Engineer: The target is the integration host factor-like helix-two turn-helix domain-containing protein from Streptomyces.

Target sequence: MGPMKKIPGQRSPVECARALDQALEAQRARTALVRAIKNGEVDCVQALERAARDALAGDMLAKDFLLALPGVGPAQTAKLMTKLGLSDTRRLRSLAPVQRELIGAAVRS

Starting nanobody: QLQLVESGGGLVQAGGSMRLSCAASRNIEFLLMGWHRQAPGKQRELVAKISLDMKSYADSVKGRFTISRDNTKNTVYLQMNSLKVEDTAVYYCAARDFSLWADYWGQGTQVTVSS

The two are predicted to dock like this:
Amino acid sequence: MGPMKKIPGQRSPVECARALDQALEAQRARTALVRAIKNGEVDCVQALERAARDALAGDMLAKDFLLALPGVGPAQTAKLMTKLGLSDTRRLRSLAPVQRELIGAAVRS
Amino acid sequence: QLQLVESGGGLVQAGGSMRLSCAASRNIEFLLMGWHRQAPGKQRELVAKISLDMKSYADSVKGRFTISRDNTKNTVYLQMNSLKVEDTAVYYCAARDFSLWADYWGQGTQVTVSS
């Protein structure tokens, strides 16, 4: 078993494993958030408020969140993004409180 | 700060149609706009709402009523088709401004559906 030598600019095996664990945890948080909305466990505004306080859920793109909502397809998502002035890089944690309320009011049935 | 004026109410026979209008004193694009109604002896109920052009309806009016808006005229409409005697009520236009957390109401317009 040879000595482990760190190559400059390259991640160590421990750093790669940690990054993978963090990525998987973030994906689970986003999936759980979407599932809770679809199951009626939380409404859209509650989900967005939780995302403002949760680093994993808050890192989800607003575009991806809207696409996952029941009854909201790509055309409706694009329209909402344009009307609210949201770029494709906007994260849920950076939505203003008024934007969260407007999204909730728009998608609630 | 925001004035809402309903019009278009009146008397109509069951099975008929009627369109209500709600003129707002300023731009409505980023407001939650809604129609509520209050029948005699009943609590006021939400009938339809529109926000960012997404629409929602009470179960009792789905398929018969349509909410719409014209942002250039600052006006919200309620198209009511296949009217029933049970639709008889005073209809109110309402708006919510989330930036101010303020609610605004019109004076109401009477809709009477006769059999």
């Amino acid at each position: 078993m040879g000595p482990m030598k760190k190559i400059p600019g390259q991640r160590s095996p421990v750093e790669c494993a940690r990054a993978l664990d963090q990525a998987l945890e973030a994906q689970r948080a986003r999936t759980a958030l979407v599932r809770a909305i679809k199951n009626g466990e939380v409404d859209c505004v509650q989900a967005l408020e939780r995302a403002a306080r949760d680093a994993l859920a808050g890192d989800m793109l607003a575009k991806d969140f809207l696409l996952a909502l029941p009854g909201v397809g790509p055309a409706q998502t694009a329209k909402l993004m344009t009307k609210l002035g949201l770029s494709d890089t906007r994260r849920l944690r950076s939505l203003a409180p008024v934007q969260r309320e407007l999204i909730g009011a728009a998608v609630r049935s | 700060q925001l004035q809402l004026v309903e019009s278009g109410g009146g008397l109509v026979q069951a099975g008929g149609s009627m369109r209500l209008s709600c003129a707002a004193s300023r731009n409505i694009e980023f407001l939650l706009m809604g129609w509520h109604r209050q029948a005699p002896g009943k609590q006021r109920e939400l009938v339809a709402k529109i926000s960012l052009d997404m629409k929602s309806y009470a179960d009792s009016v789905k398929g018969r009523f349509t909410i719409s808006r014209d942002n250039t005229k600052n006006t919200v409409y309620l198209q009511m088709n296949s009217l029933k005697v049970e639709d008889t009520a005073v209809y109110y236009c309402a708006a919510r401004d989330f930036s101010l957390w303020a609610d605004y109401w019109g004076q109401g317009t009477q809709v009477t559906v006769s059999s």

Analyst: All structures and binding effects here are computed predictions, not measurements.

Engineer: Numbering sequentially along each chain, do S51V, M54F and K55T in the binder's CDR2 improve or worsen binding?

Analyst: They improve predicted binding, and this mutant becomes the working design. The starting nanobody has no reliable placement on the target. Now V51 rests against target A105 and A106, and F54 against Q76, K79, L80 and A106, while T55 makes no lasting contact. Valine and phenylalanine plausibly suit the nonpolar surfaces of these helices, though no single mutation can take the credit.

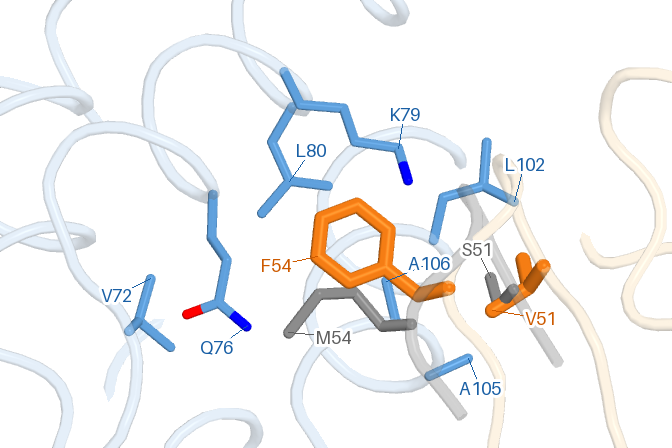
M54F and S51V near target Q76, K79, L80, A105 and A106, with old side chains gray, new ones orange and target residues blue. These views use one predicted model apiece and draw its polar contacts as dashes; the discussion ignores those that don't recur across predictions.

Engineer: Is the L52Y mutant predicted to bind more strongly?

Analyst: No, far more weakly. Binder L52 lies against target K83 and L84, and with tyrosine there is no dependable binding mode. A larger ring with a polar tip may not fit there.

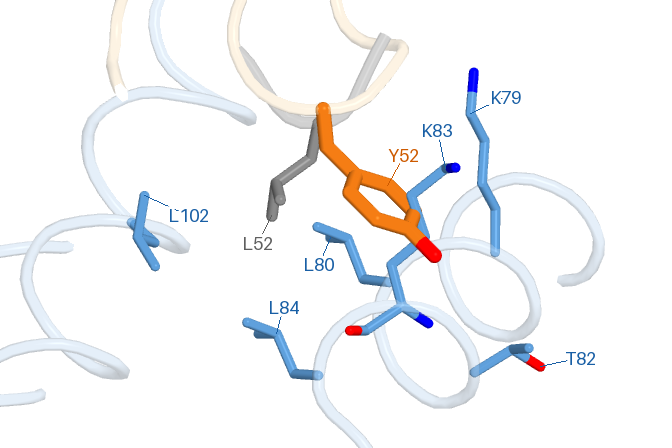
L52Y overlaid on the earlier pose, near target L80, K83 and L84.

Engineer: Is D53N with F98T an improvement or a regression?

Analyst: A large predicted regression, with no trustworthy complex. Binder D53 normally forms a salt bridge with target K83 and a backbone hydrogen bond to K79, while F98 in CDR3 covers target E101, L102 and A105. Asparagine removes the charge and threonine the ring, and either loss could matter.

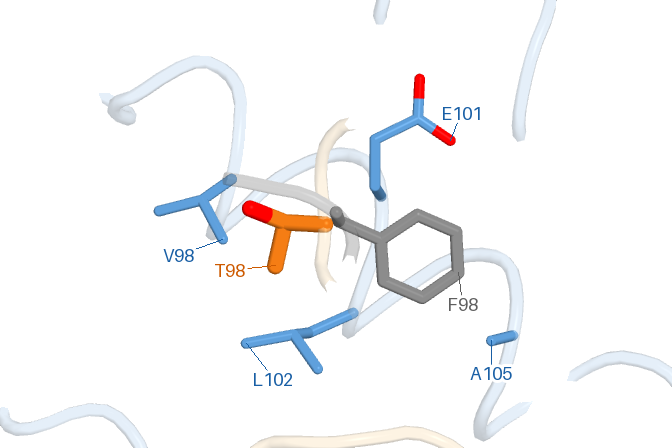
F98T overlaid on the earlier pose, near target E101, L102 and A105.

Engineer: Is the mutant with V51L and F98G worse at binding than the working design?

Analyst: Yes, it is predicted to be far worse, and its placement is uncertain. Leucine may crowd target A105 and A106, where valine fits, while glycine leaves no side chain to cover target L102 and its neighbours.

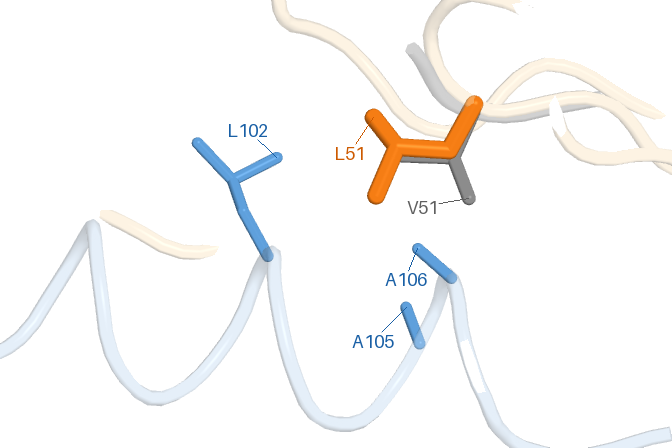
V51L overlaid on the earlier pose, near target L102, A105 and A106.

Engineer: Do F54L and W101R improve or worsen binding?

Analyst: They improve computed binding, and both enter the working design. L54 keeps only target A106 of the ring's partners. In CDR3, W101 only grazes target E101, and R101 has no steady contact. Binder L52 shifts from target K83 toward L80 and L102, binder F30 reaches K83, and D53 loses its hydrogen bond to target K79. These contacts don't explain the gain or show which mutation supplies it.

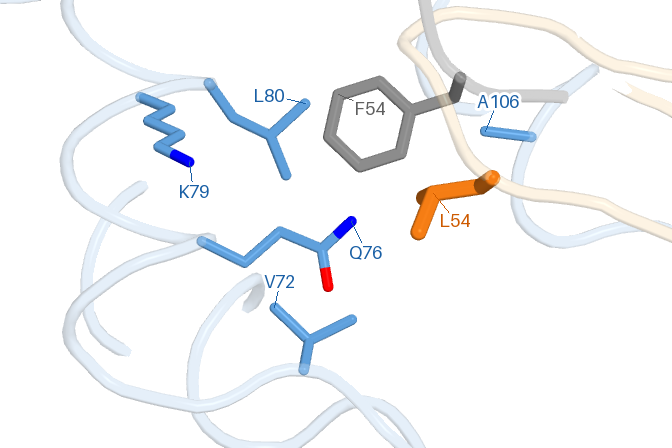
F54L near target Q76, K79, L80 and A106.

Engineer: Is the mutant with L32K and S56F predicted to bind more strongly?

Analyst: No, much more weakly, with no reliable pose. L32 in CDR1 only brushes target A105, and S56 in CDR2 brushes the target's loop residues R108 and S109. Such light contacts explain little, though added charge or bulk may be poorly tolerated at the rim.

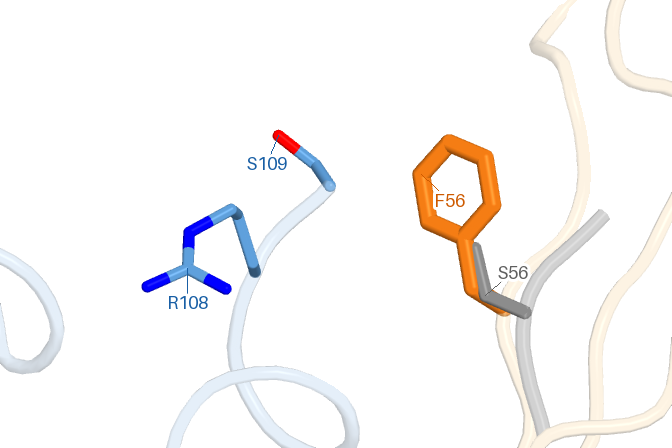
S56F near target R108 and S109.

Engineer: Is L54T with F98Y an improvement or a regression?

Analyst: A large regression in modelled binding, and the pose becomes uncertain. Threonine brings a polar group to where L54 meets target A106. Tyrosine adds a hydroxyl to the ring lying on target E101, L102 and A105. Either hydroxyl could be costly to bury without a partner.

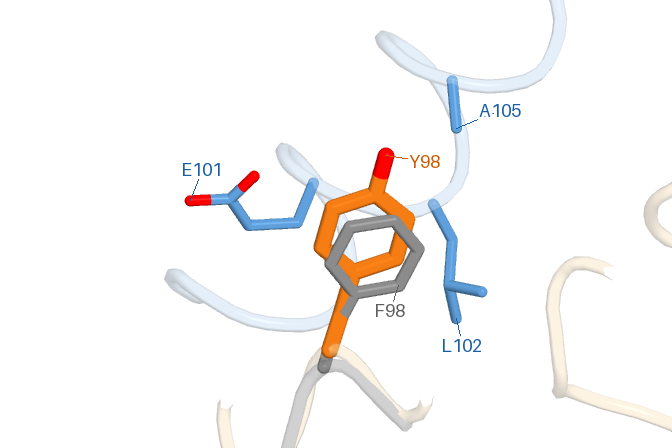
F98Y overlaid on the earlier pose, near target E101, L102 and A105.

Engineer: Is the mutant with V51Y, L52F and L54M worse than the working design?

Analyst: Yes, far worse by prediction, with no settled placement. The original CDR2 side chains together cover target L80, L84, L102, A105 and A106. The replacements remain largely hydrophobic, which suggests that this patch also selects for size and shape.

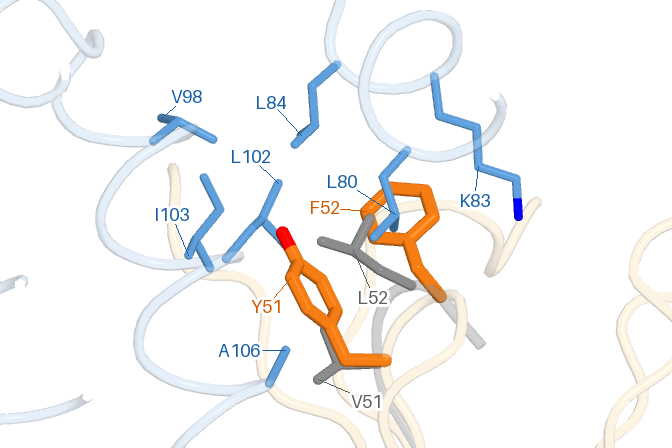
L52F and V51Y overlaid on the earlier pose, near target L80, L84, L102 and A106.

Engineer: Can you tell me whether L54F improves or worsens binding?

Analyst: It improves predicted binding and joins the working design. Leucine reaches only target A106, whereas the ring also spans Q76, K79 and L80, probably filling the space between the helices better. Binder D53 regains its hydrogen bond to K79, and both L52 and D53 settle against K83. In exchange, binder F30 leaves K83, and L52 leaves target L80 and L102.

This mutant differs from the first only by W101R, so that mutation appears helpful by itself, although no contact explains why.

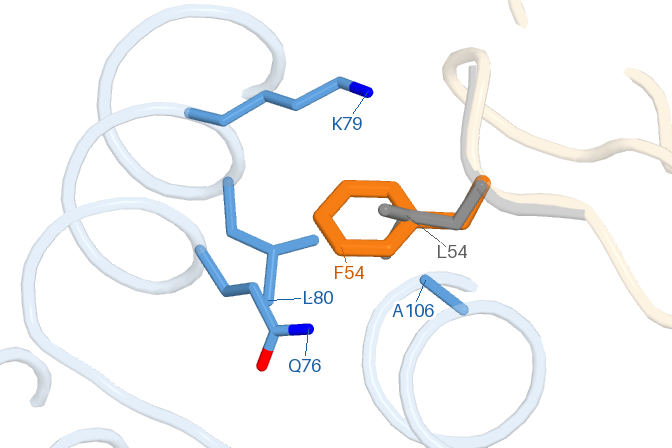
L54F near target Q76, K79, L80 and A106, with the old binder overlaid on the new pose.

Engineer: Is the mutant with F30Y, F54Y and S56R predicted to bind more strongly?

Analyst: No, far more weakly, and it cannot be placed reliably. F30 in CDR1 contacts target L102, F54 sits against target L80 and its neighbours, and S56 meets target S109. The new hydroxyls may suit those nonpolar sites poorly, or target R108 may repel the arginine.

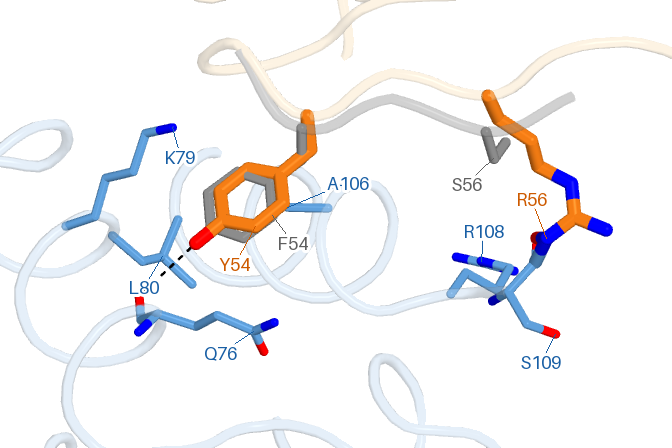
F54Y and S56R near target Q76, K79, L80, A106, R108 and S109.

Engineer: Is F98N with S99I an improvement or a regression?

Analyst: A severe predicted regression, leaving no clear binding mode. Small, polar asparagine probably cannot replace the ring against target E101, L102 and A105. Isoleucine may also be too bulky where binder S99 meets target V98.

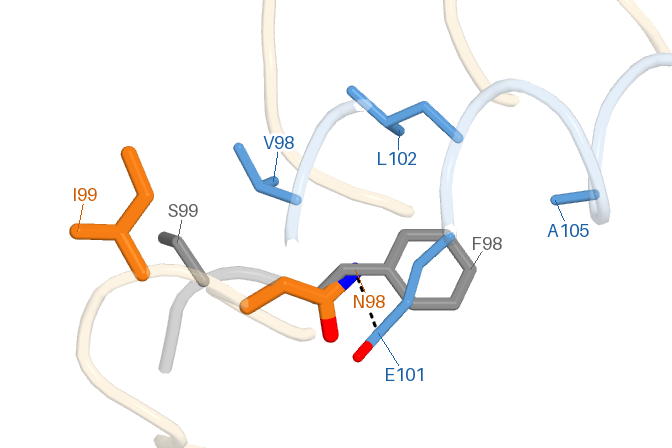
F98N and S99I near target V98, E101, L102 and A105.

Engineer: Is the mutant with V51Y, L52E and F54S worse at binding?

Analyst: Yes, it is computed to be far worse, with no dependable pose. It puts a large ring by target A105 and A106, a charge by L84, and a small polar group where F54 covers L80. Any of these could disrupt the hydrophobic face of CDR2.

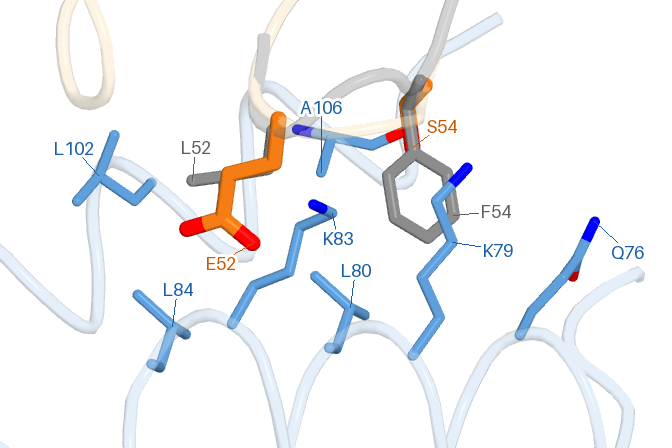
L52E and F54S overlaid on the earlier pose, near target K79, L80, K83, L84 and A106.

Engineer: Do F30W and D53W improve or worsen binding?

Analyst: They greatly worsen predicted binding, and no convincing complex emerges. Tryptophan cannot make the salt bridge that D53 forms with target K83, and at binder position 30 it may need more room than target L102 allows. The two effects cannot be separated here.

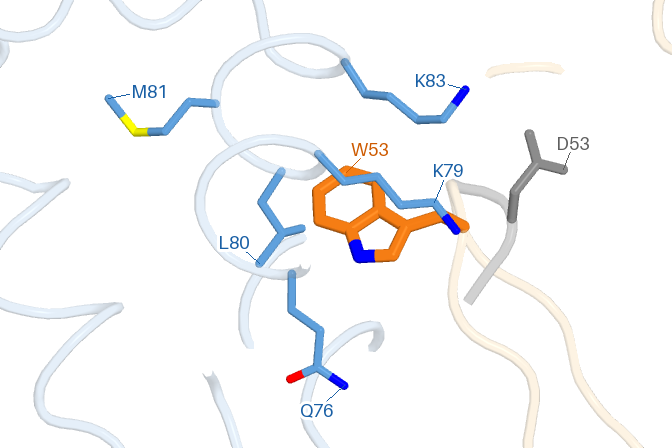
D53W overlaid on the earlier pose, near target K79, L80 and K83.

Engineer: Is the F98W mutant predicted to bind more strongly?

Analyst: No, far more weakly. Tryptophan touches the same target residues as phenylalanine, E101, L102 and A105, but binder K49 loses its hydrogen bond to the backbone of A105. The larger ring may disturb the fit nearby, so keeping the same partners need not mean fitting them equally well.

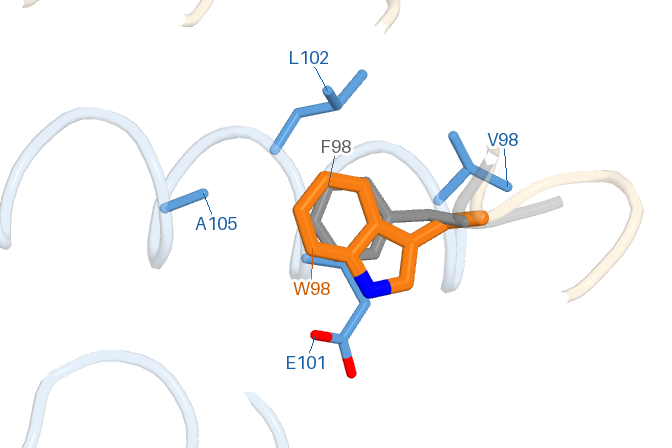
F98W near target V98, E101, L102 and A105.

Engineer: Is the combination of K49D, V51M and F98W an improvement or a regression?

Analyst: A large regression in expected binding, with an uncertain pose. Aspartate might ease the repulsion between binder K49 and target R108, but its side chain cannot donate a hydrogen bond to A105. Methionine may crowd target A105 and A106. Since F98W alone is already very damaging, the roles of the other two remain unclear.

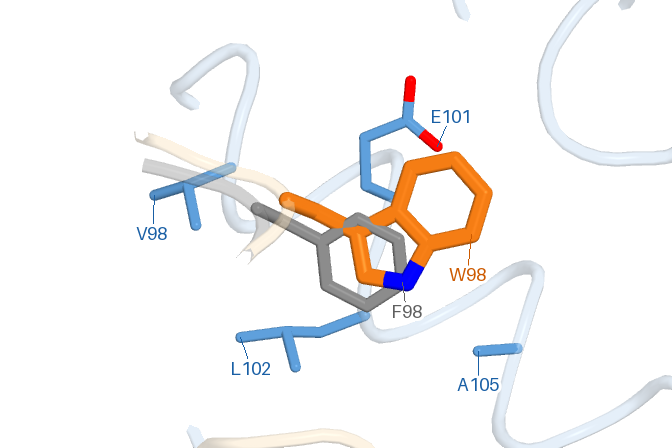
F98W overlaid on the earlier pose, near target V98, E101, L102 and A105.

Engineer: Is the mutant with L52R, F54R and S99W worse than the working design?

Analyst: Yes, it is predicted to be worse, and it docks differently. These positions leave the target surface around L80, L84 and V98. R52 instead forms a salt bridge with target D43 and lies against V45 and Q46, R54 skims D43, and W99 meets target L33, R50, A57 and M60. The arginines probably suit neither the original hydrophobic patch nor its flanking lysines.

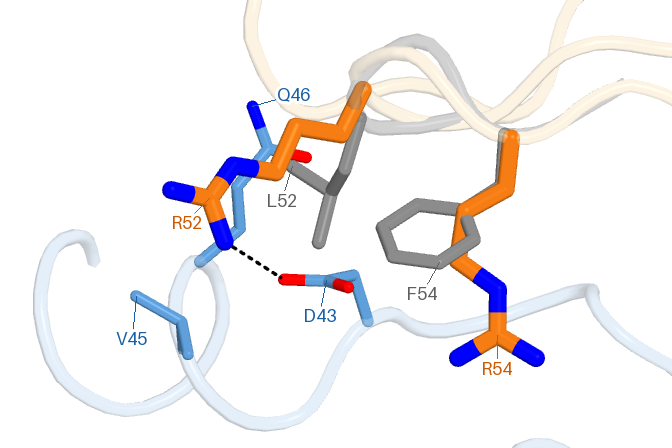
L52R and F54R near target D43, V45 and Q46, with the old binder overlaid on the new pose.

Engineer: Do L52W, D53H and F98R improve or worsen binding?

Analyst: They sharply worsen modelled binding and leave no credible placement. They add bulk beside target L84, remove the negative charge paired with K83, and put a positive charge where F98 covers target L102. Each is a plausible cause.

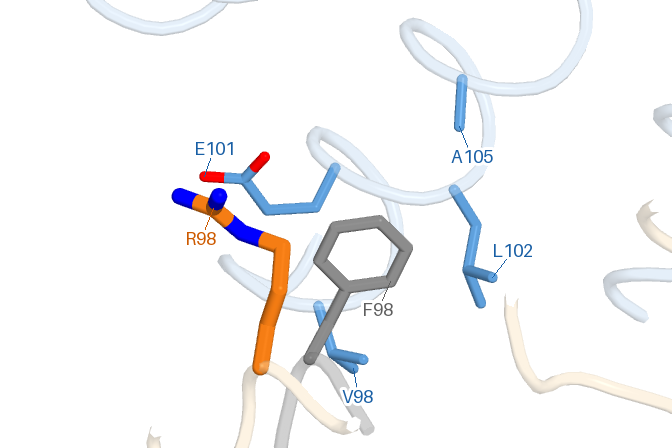
F98R overlaid on the earlier pose, near target V98, E101, L102 and A105.

Engineer: Is the mutant with L32E and F54I predicted to bind more strongly?

Analyst: No, more weakly. Binder L32 has no stable contact in the working design, and E32 only grazes target A105. I54 keeps target L80 and A106 but loses Q76 and K79. Binder L52 picks up L80, while S56 lets go of target S109. The missing ring is a plausible cause, though the glutamate may contribute.

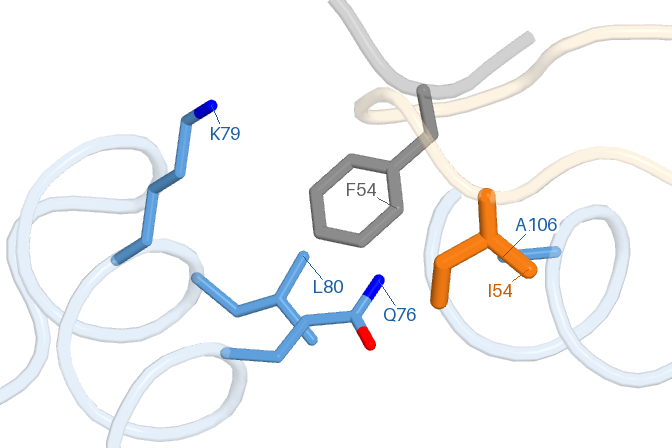
F54I near target Q76, K79, L80 and A106.

Engineer: Is F54I alone an improvement or a regression?

Analyst: A predicted regression, so this mutation is harmful even without L32E. Here I54 reaches only target A106. As with leucine, binder L52 shifts from target K83 toward L80 and L102, and F30 meets K83. Binder D53 loses its close fit against K83 and its hydrogen bond to K79. The ring appears to help hold its CDR2 neighbours in place.

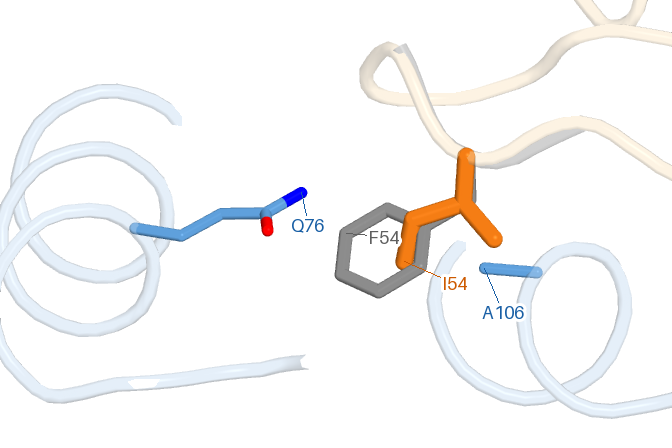
F54I near target Q76 and A106, with the old binder overlaid on the new pose.

Engineer: Which design ranks best overall?

Analyst: The one carrying S51V, M54F, K55T and W101R. It is predicted to bind far better than the start, with a confidently modelled interface.

Its sequence: QLQLVESGGGLVQAGGSMRLSCAASRNIEFLLMGWHRQAPGKQRELVAKIVLDFTSYADSVKGRFTISRDNTKNTVYLQMNSLKVEDTAVYYCAARDFSLRADYWGQGTQVTVSS

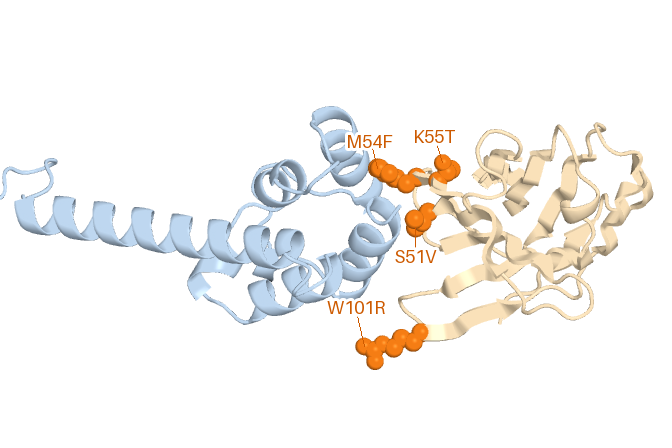
The whole final complex, with the target pale blue, the binder pale orange and side chains that differ from the start as orange spheres.

Engineer: What does this target want from a binder?

Analyst: The predictions favor closely fitted hydrophobic side chains against the target's helices. Phenylalanine is preferred at binder position 54, across target Q76, K79, L80 and A106, and at position 98, over E101, L102 and A105. The best design also has a compact valine at 51 against target A105 and A106, leucine at 52 against K83 and L84, and F30 against L102.

Around that core, it keeps an acidic D53 paired with target K83, K49 hydrogen bonded to the backbone of A105, and small serines at 56 and 99, though none of these is varied alone. Arginine is favored over tryptophan at binder position 101, despite making no steady contact.

The clearest things to avoid are tyrosine at 52, tryptophan at 98, and leucine or isoleucine in place of the ring at 54. Less directly, the combined mutants argue against adding charge, polar groups or bulk to the hydrophobic core, and against giving up the salt bridge.